The target is a chemotaxis protein from Alphaproteobacteria, or possibly one domain of it: MTALAISTEHGRGTARLTDTIATLSQELERIRVLGLKVEQTICAIAVRSAIDSAVVAELQHLDVLIQHIAALRDFSEQVAVECSDDAKIDLEAALDRVTLADVRRRLAHEGANDRQDNWEVL

The starting design is a 68-residue minibinder: NEEEEEEMGKEELIDYLEMKIDTYEREIEEYENSPDSGDSEEEREEYLEFNREELEEMKIILEEAKSQ

Predicted starting complex, target first:
Amino acid sequence: MTALAISTEHGRGTARLTDTIATLSQELERIRVLGLKVEQTICAIAVRSAIDSAVVAELQHLDVLIQHIAALRDFSEQVAVECSDDAKIDLEAALDRVTLADVRRRLAHEGANDRQDNWEVL
Amino acid sequence: NEEEEEEMGKEELIDYLEMKIDTYEREIEEYENSPDSGDSEEEREEYLEFNREELEEMKIILEEAKSQ
């Protein structure tokens, strides 16, 4: 029986499913925040420029993007609430697909960001 | 007419900014009234501080647009 050996080798990547999905929701919030900062900058530039309807149309597209991200954030948050406390997932393969190092690092911490000061020292 | 196009673009930007400000206010209120968000107290404070700052910046941008 190789189940114990597999579990031992994958134990470092094993996380609670609820924590994993909660962390995903937090990543979506980080993306929403970035989108809002970009939107604010574009609005500030547009105020100082010759403005036409095409600029506002692109801002509306950005707003739809931000709303879409917010909806996914809210959905993921609720899924995390609904998950069984006992459900586990092996994150090794999923983390290997993430090429952005900061994102991979945050996802690997499985929601250990309940205390913000821990994030800032890492 | 370039003046008419510029005035229409400015009016449309002002409408957009007003809509976004309403959205910020609604999002902040909904978050404040969400007792079971799963966020830590620090995460809640961080969210509220960020969104309130963004709301104030958007209000400044709106007033700038109206003053032109």
């Amino acid at each position: 029986m190789t189940a114990l050996a597999i579990s031992t080798e994958h134990g470092r990547g094993t996380a609670r499913l609820t924590d994993t999905i909660a962390t995903l929701s937090q990543e979506l919030e980080r993306i929403r925040v970035l989108g809002l900062k970009v939107e604010q900058t574009i609005c500030a530039i547009a105020v100082r420029s010759a403005i036409d309807s095409a600029v506002v149309a692109e801002l509306q597209h950005l707003d739809v993007l931000i709303q879409h991200i917010a909806a996914l954030r809210d959905f993921s948050e609720q899924v995390a609430v609904e998950c069984s406390d006992d459900a586990k997932i092996d994150l090794e393969a999923a983390l290997d697909r993430v090429t952005l190092a900061d994102v991979r690092r945050r996802l690997a911490h499985e929601g250990a960001n309940d205390r913000q000061d821990n994030w800032e020292v890492l | 007419n370039e003046e008419e196009e510029e005035e229409m673009g400015k009016e449309e930007l002002i409408d957009y900014l007003e809509m976004k400000i309403d959205t910020y206010e609604r999002e902040i209120e909904e978050y404040e009234n969400s007792p079971d968000s799963g966020d830590s107290e620090e995460e809640r404070e961080e969210y509220l501080e960020f969104n309130r700052e963004e709301l104030e910046e958007m209000k400044i941008i709106l007033e700038e647009a109206k003053s032109q």

The site is mostly helical. Target Val33, Leu36, Cys43, Ala44, Ala46, Val47, Val56 and Leu59, with Ile51 in a loop, offer nonpolar surface, interspersed with polar residues such as Glu39, Gln40 and Asp63. The binder lays two helices against it.

All structures here are predicted, and each effect reflects how a model rates the interface, with nothing measured. Each step mutates the baseline, the best binder so far, and is compared with it.

## Step 1: positions 42 and 43

With p.Glu42Gln and p.Glu43Gln in helix 2, the modelled interface improves, and both enter the baseline. Before and after, binder position 42 has no stable contact and position 43 only grazes target Gln26. Contacts do not explain the gain, though removing two charges from a very acidic binder may ease repulsion from the target's acidic residues.

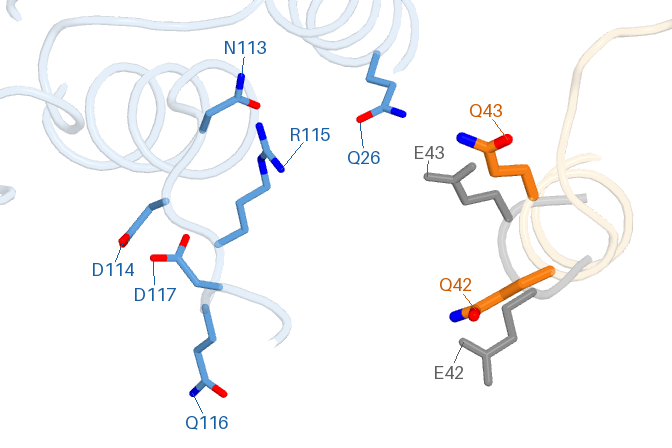
Mutations p.Glu42Gln and p.Glu43Gln with target Gln26 and Asn113 to Asp117, showing old side chains in gray, new ones in orange and target residues in blue. Dashes in these pictures mark polar contacts in a single prediction; the description keeps to bonds found in a majority of the models.

## Step 2: positions 12 and 57

The pair p.Glu12Asp and p.Glu57Asp leaves the modelled interface essentially unchanged and is not kept. In helix 1, binder Asp12 still hydrogen-bonds to target Ser53 and touches Val56. In helix 2, binder Asp57 still meets target Gln40. The shorter acids evidently reach the same partners.

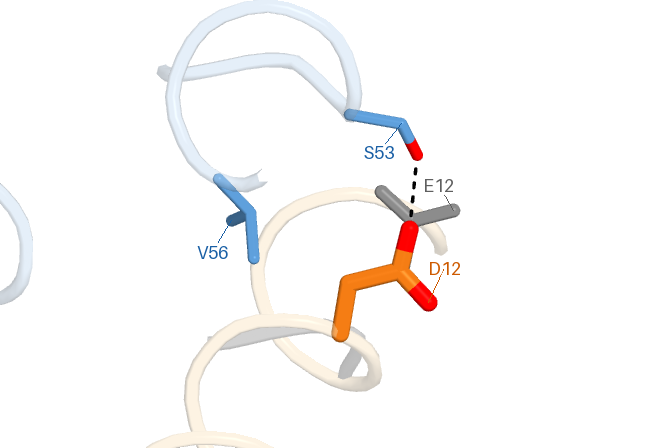
Mutation p.Glu12Asp beside target Ser53 and Val56.

## Step 3: positions 16 and 20

After p.Tyr16Ser and p.Lys20Tyr in helix 1, the modelled interface deteriorates sharply, so the baseline stands. Binder Tyr16 had packed against target Glu39, Cys43, Leu59, Gln60 and Asp63, hydrogen-bonding to Glu39 and the Leu59 backbone. Binder Lys20 had formed salt bridges with target Glu39 and Asp63. The mutant cannot be placed reliably, plausibly because the ring and the positive charge leave this acidic patch together.

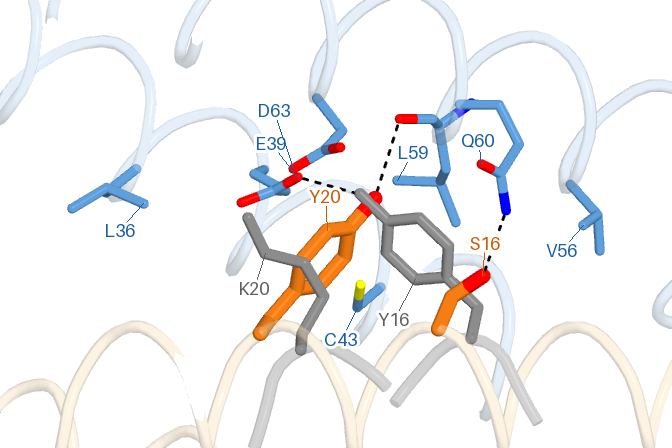
Mutations p.Tyr16Ser and p.Lys20Tyr with target Glu39, Cys43, Leu59, Gln60 and Asp63.

## Step 4: positions 12, 50 and 65

Combining p.Glu12Thr, p.Phe50Met and p.Ala65Ser makes the modelled interface deteriorate severely, and all are dropped. In helix 2, binder Phe50 covered target Val33, Leu36 and Lys37, whereas methionine reaches only Val33. Binder Ser65 nearly loses target Val47, and binder Thr12 loses the hydrogen bond to target Ser53. Reduced nonpolar coverage is a likely cause, but no single mutation can be blamed.

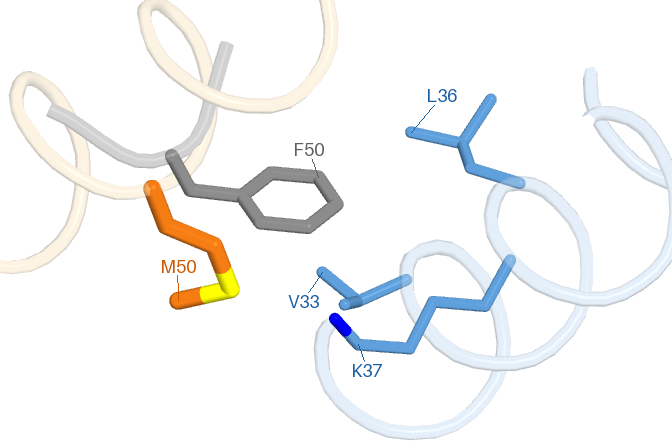
Mutation p.Phe50Met with target Val33, Leu36 and Lys37.

## Step 5: positions 12 and 24

Under p.Glu12Gln and p.Tyr24Phe, the modelled interface holds steady, as does the baseline. Binder Gln12 touches target Ser53 and Val56 without the hydrogen bond, which therefore looks dispensable. In helix 1, binder Phe24 rests on target Leu36 just as tyrosine did, a contact that needs no hydroxyl.

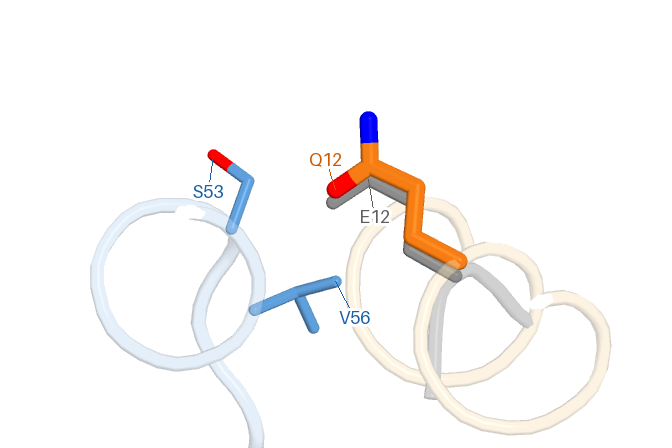
Mutation p.Glu12Gln next to target Ser53 and Val56.

## Step 6: positions 6 and 61

Mutations p.Glu6Val and p.Ile61Val cause the modelled interface to deteriorate and are discarded. Binder position 6 only skims target Ala50 and Ile51 either way. In helix 2, binder Val61 keeps isoleucine's partners, target Cys43, Ala44 and Val47, but with one carbon fewer it may fill the space less well. Binder Met58 also loses target Gln40.

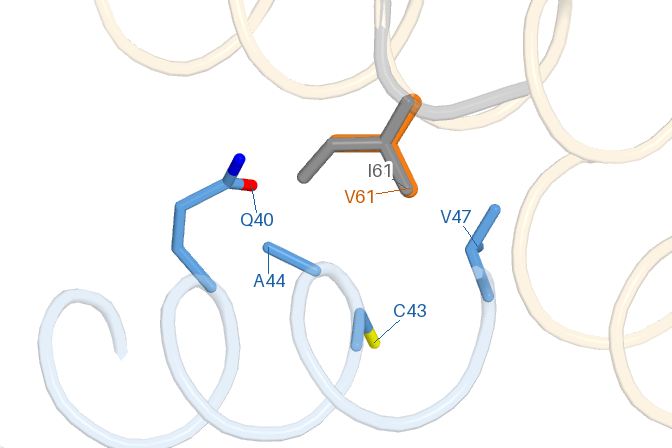
Mutation p.Ile61Val with target Gln40, Cys43, Ala44 and Val47.

## Step 7: position 54

The single mutation p.Glu54His improves the modelled interface and joins the baseline. In helix 2, the binder's glutamate hardly reached target Leu36, Lys37 and Gln40, while histidine packs against Leu36 and Gln40. Binder Tyr24 and Asn51 gain hydrogen bonds to target Glu39 and Arg32, respectively, and binder Lys20 shifts its packing from target Glu39 to Asp63. Both the added packing and the removal of an acid near target Glu39 could contribute.

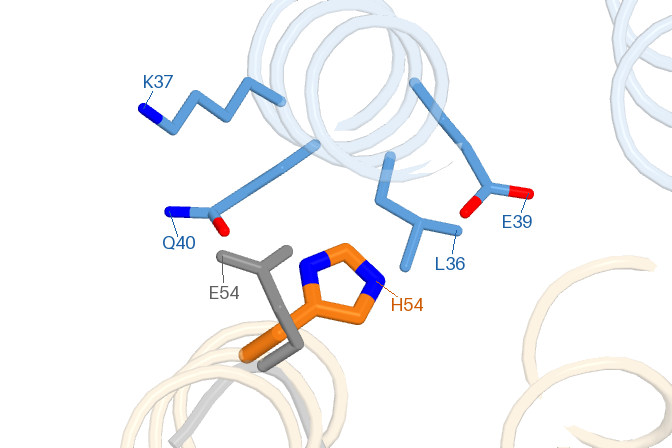
Mutation p.Glu54His among target Leu36, Lys37, Glu39 and Gln40.

## Step 8: position 16

With p.Tyr16Phe alone, the modelled interface deteriorates, and tyrosine stays. The binder's ring keeps all its packing partners but loses the hydrogen bonds to target Glu39 and the Leu59 backbone. This suggests that an aromatic ring here benefits from a hydroxyl to satisfy the polar groups it covers.

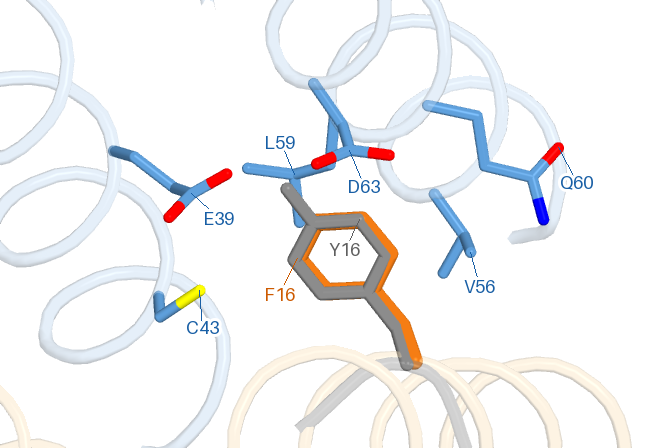
Mutation p.Tyr16Phe with target Glu39, Cys43, Leu59, Gln60 and Asp63.

## Step 9: positions 13 and 16

Together, p.Leu13Phe and p.Tyr16Ile leave the modelled interface about level, and neither is adopted. Binder Ile16 lacks tyrosine's hydrogen bonds and touches only target Val56 and Gln60. One turn away, binder Phe13 retains leucine's contacts with target Ala46, Val47 and Ile51 and adds Cys43 and Leu59, former partners of the tyrosine. The new ring may compensate for the old one.

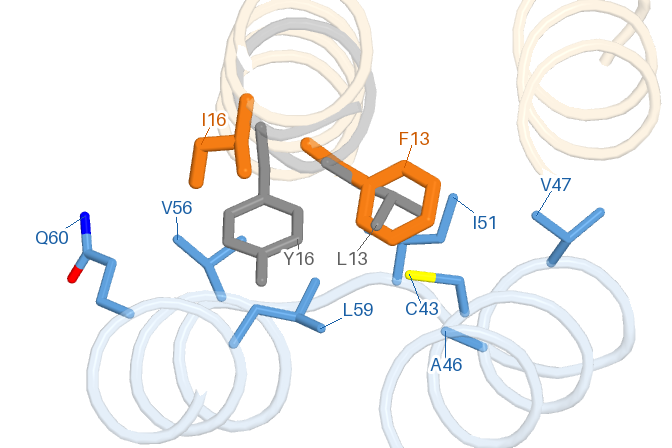
Mutations p.Leu13Phe and p.Tyr16Ile with target Cys43, Ala46, Val47, Ile51, Val56, Leu59 and Gln60.

## Step 10: positions 5, 12 and 61

Given p.Glu5Val, p.Glu12Asn and p.Ile61Val, the modelled interface deteriorates, and the set is dropped. Binder position 5 loses a marginal contact with target Ile51, and binder Asn12 lacks the bond to target Ser53. Binder Val61 keeps target Cys43 and Ala44 but no longer reaches Gln40. Since step 5 tolerates losing that bond, the smaller residue at 61 is the likelier cause.

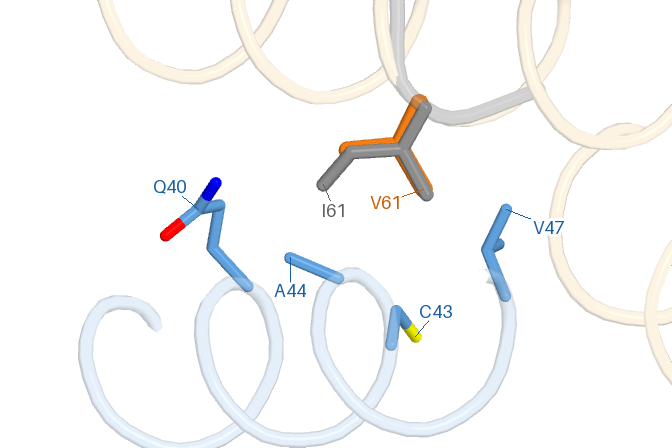
Mutation p.Ile61Val facing target Gln40, Cys43, Ala44 and Val47.

## Step 11: positions 17, 47 and 64

The combination of p.Leu17Tyr, p.Tyr47Arg and p.Glu64Leu makes the modelled interface deteriorate steeply and is not retained. Binder Tyr47 lay against target Glu29. Arginine adds salt bridges to target Glu29 and Glu77 but sits near the like charges of Arg32 and Arg73. Binder Leu64 keeps target Val47 but forfeits the salt bridge to Arg48. Binder Tyr17 still meets target Cys43, possibly crowding binder Tyr16, which loses that contact. Any of these could outweigh the new bridges.

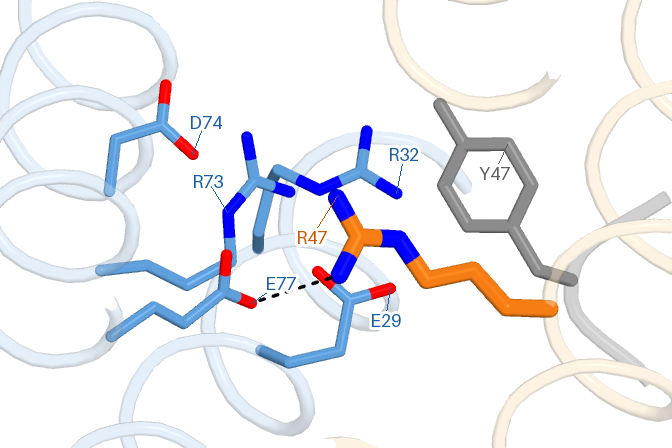
Mutation p.Tyr47Arg among target Glu29, Arg32, Arg73 and Glu77.

## Step 12: position 13

Mutation p.Leu13Ile has no clear effect on the modelled interface, so leucine remains. Binder Ile13 keeps target Val47 but gives up Ala46 and Ile51. This nonpolar patch seems forgiving of side-chain shape.

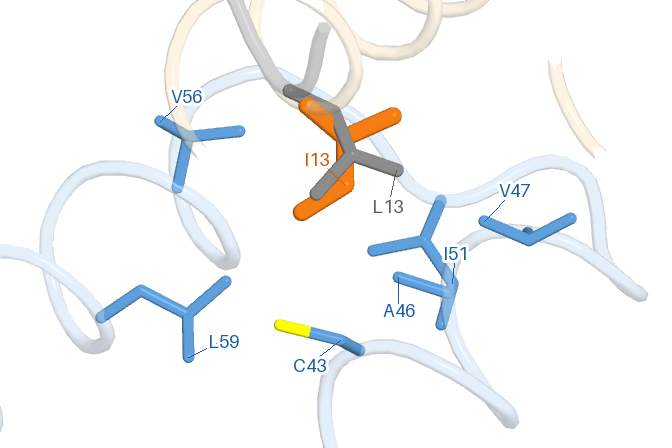
Mutation p.Leu13Ile with target Ala46, Val47 and Ile51.

## Step 13: positions 17 and 54

With p.Leu17Ile and p.His54Arg, the modelled interface is much the same, and the baseline is unaltered. Binder Ile17 preserves the contact with target Cys43. Binder Arg54 trades histidine's packing for a hydrogen bond to target Gln40, and the hydrogen bonds gained in step 7 disappear. Shedding the glutamate may thus matter more than having histidine specifically.

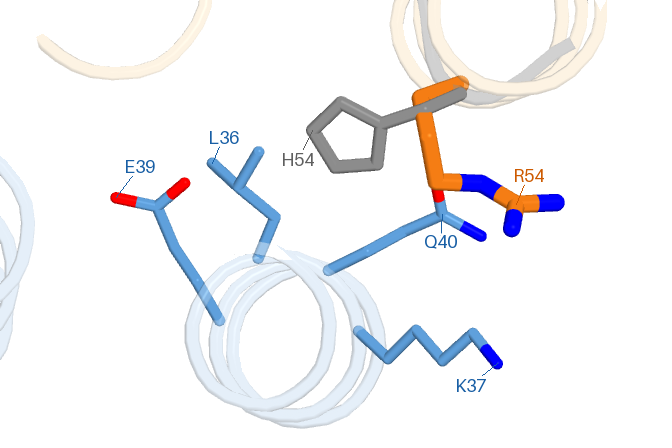
Mutation p.His54Arg with target Leu36, Lys37, Glu39 and Gln40.

## Step 14: position 47

After p.Tyr47Lys, the modelled interface is effectively unchanged, and the mutation is set aside. The binder side chain leaves target Glu29 for Trp119. Neither the ring nor its contact appears essential, and a positive charge here is unlikely by itself to explain step 11.

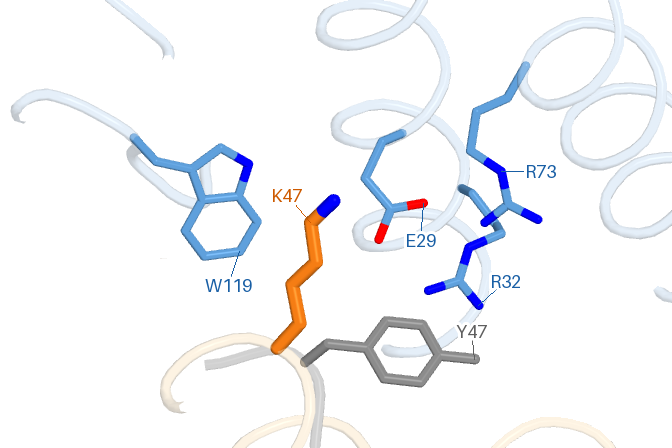
Mutation p.Tyr47Lys with target Glu29, Arg32, Arg73 and Trp119.

## Step 15: positions 39, 61 and 64

Introducing p.Asp39Glu, p.Ile61Val and p.Glu64Lys makes the modelled interface deteriorate, and none is kept. Binder loop position 39 remains an acid near target Glu77. Binder Val61 exchanges target Gln40 for Val47. The charge reversal at binder position 64 removes the salt bridge to target Arg48, and binder residues 64, 65 and 68 all loosen from target Val47. The end of helix 2 seems less well seated, though the mutations' effects cannot be separated.

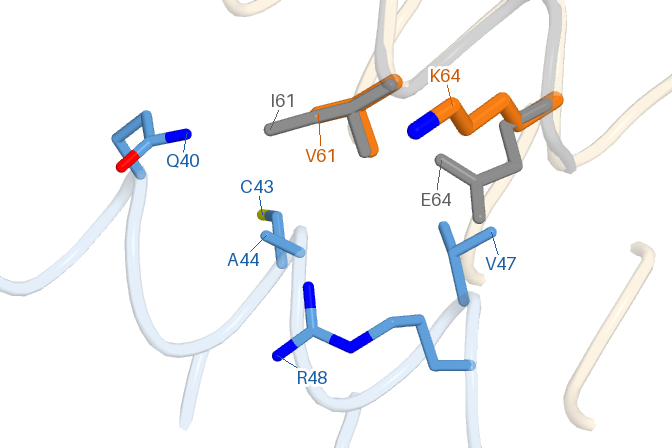
Mutations p.Ile61Val and p.Glu64Lys with target Gln40, Cys43, Ala44, Val47 and Arg48.

## Step 16: positions 9, 57 and 61

With p.Gly9Ala, p.Glu57Arg and p.Ile61Leu, the modelled interface improves, and all three pass into the baseline. In helix 1, binder Ala9 packs against target Ile51 and Asp52, which glycine only brushed. Binder Arg57 keeps target Gln40, while binder Leu61 keeps target Cys43 and Ala44 but releases Gln40. Binder His54 gains a hydrogen bond to target Glu39. The added methyl, reduced negative charge and more helix-favoring residues are all plausible contributors.

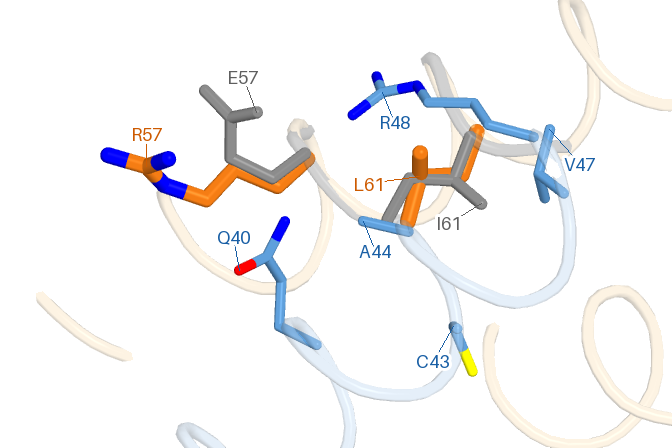
Mutations p.Ile61Leu and p.Glu57Arg with target Gln40, Cys43, Ala44, Val47 and Arg48.

## Step 17: positions 9 and 58

Following p.Ala9His and p.Met58Asn, the modelled interface deteriorates greatly, and both are discarded. Binder His9 adds contact with target Ser53 and a hydrogen bond to the Ile51 backbone. In helix 2, binder Asn58 loses methionine's packing against target Glu39. Binder Glu12 and Tyr24 also lose their hydrogen bonds. Histidine may be too bulky for the loop, or asparagine too short and polar to replace methionine.

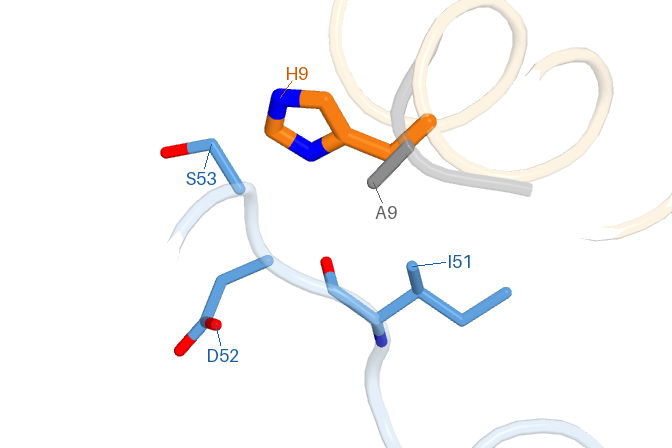
Mutation p.Ala9His against target Ile51, Asp52 and Ser53.

## Step 18: position 27

Mutation p.Glu27Asp barely alters the modelled interface and is not carried forward. The binder's glutamate in helix 1 only grazed target Arg32, so the shorter, contact-free aspartate apparently gives up little.

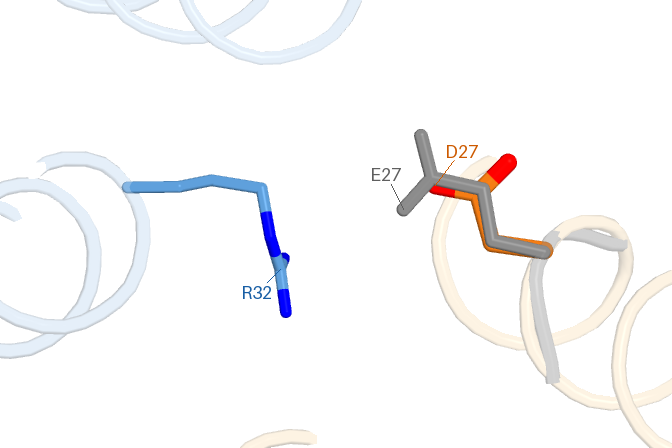
Mutation p.Glu27Asp near target Arg32.

## Step 19: positions 38 and 39

The loop mutations p.Gly38Phe and p.Asp39Leu leave the modelled interface comparable, and the baseline stands. Where glycine scarcely met the target, binder Phe38 packs against target Thr18, Ala22, Glu77, Ala80 and Val81. Binder Leu39 touches target Gln26 and removes an acid near Glu77, but binder Asp36 moves close to that target charge instead. The relocated repulsion, or the loss of a flexible glycine, may offset the added packing.

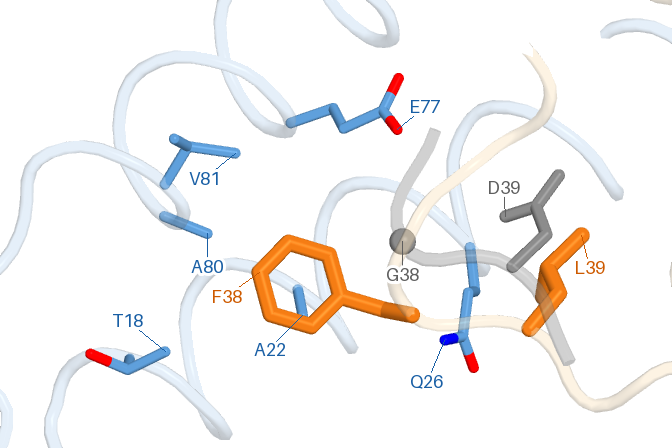
Mutations p.Gly38Phe and p.Asp39Leu with target Thr18, Ala22, Gln26, Glu77, Ala80 and Val81.

## The resulting design

The best design is the baseline from step 16: NEEEEEEMAKEELIDYLEMKIDTYEREIEEYENSPDSGDSEQQREEYLEFNREHLERMKILLEEAKSQ

It carries p.Gly9Ala, p.Glu42Gln, p.Glu43Gln, p.Glu54His, p.Glu57Arg and p.Ile61Leu. Its modelled interface improves greatly over the start and is confidently predicted.

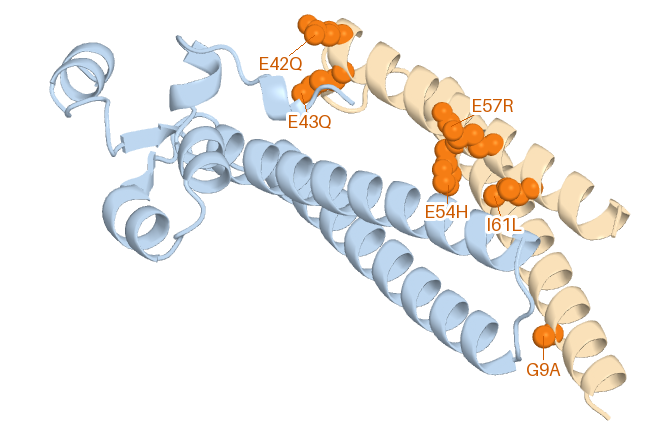
The final complex, with the target in pale blue, the binder in pale orange and side chains that differ from the start as orange spheres.

## What the target wants

On helix 1, the predictions favor tyrosine at binder position 16, packing on target Cys43 and Leu59 and hydrogen-bonding to Glu39, with binder Lys20 pairing with target Glu39 and Asp63. Binder Phe13 with Ile16 is a comparable alternative. Binder positions 13 and 17 suit leucine or isoleucine, and position 9 suits a small alanine against the target's Ile51 loop.

On helix 2, they favor histidine or arginine at binder position 54, near target Gln40, and leucine or isoleucine at 61, over target Cys43 and Ala44. On evidence from combined mutations only, they also support keeping binder Phe50 over target Val33 and Leu36, binder Met58 by target Glu39, and binder Glu64 and Ala65 by target Arg48 and Val47.

The predictions disfavor phenylalanine in place of binder Tyr16 and every design with valine at 61. Bulk at binder position 9 and loss of the acid at 64 are also suspect. Every gain replaces at least one glutamate, so surplus acids appear worth avoiding, while extra contacts at the binder's loop bring no predicted benefit.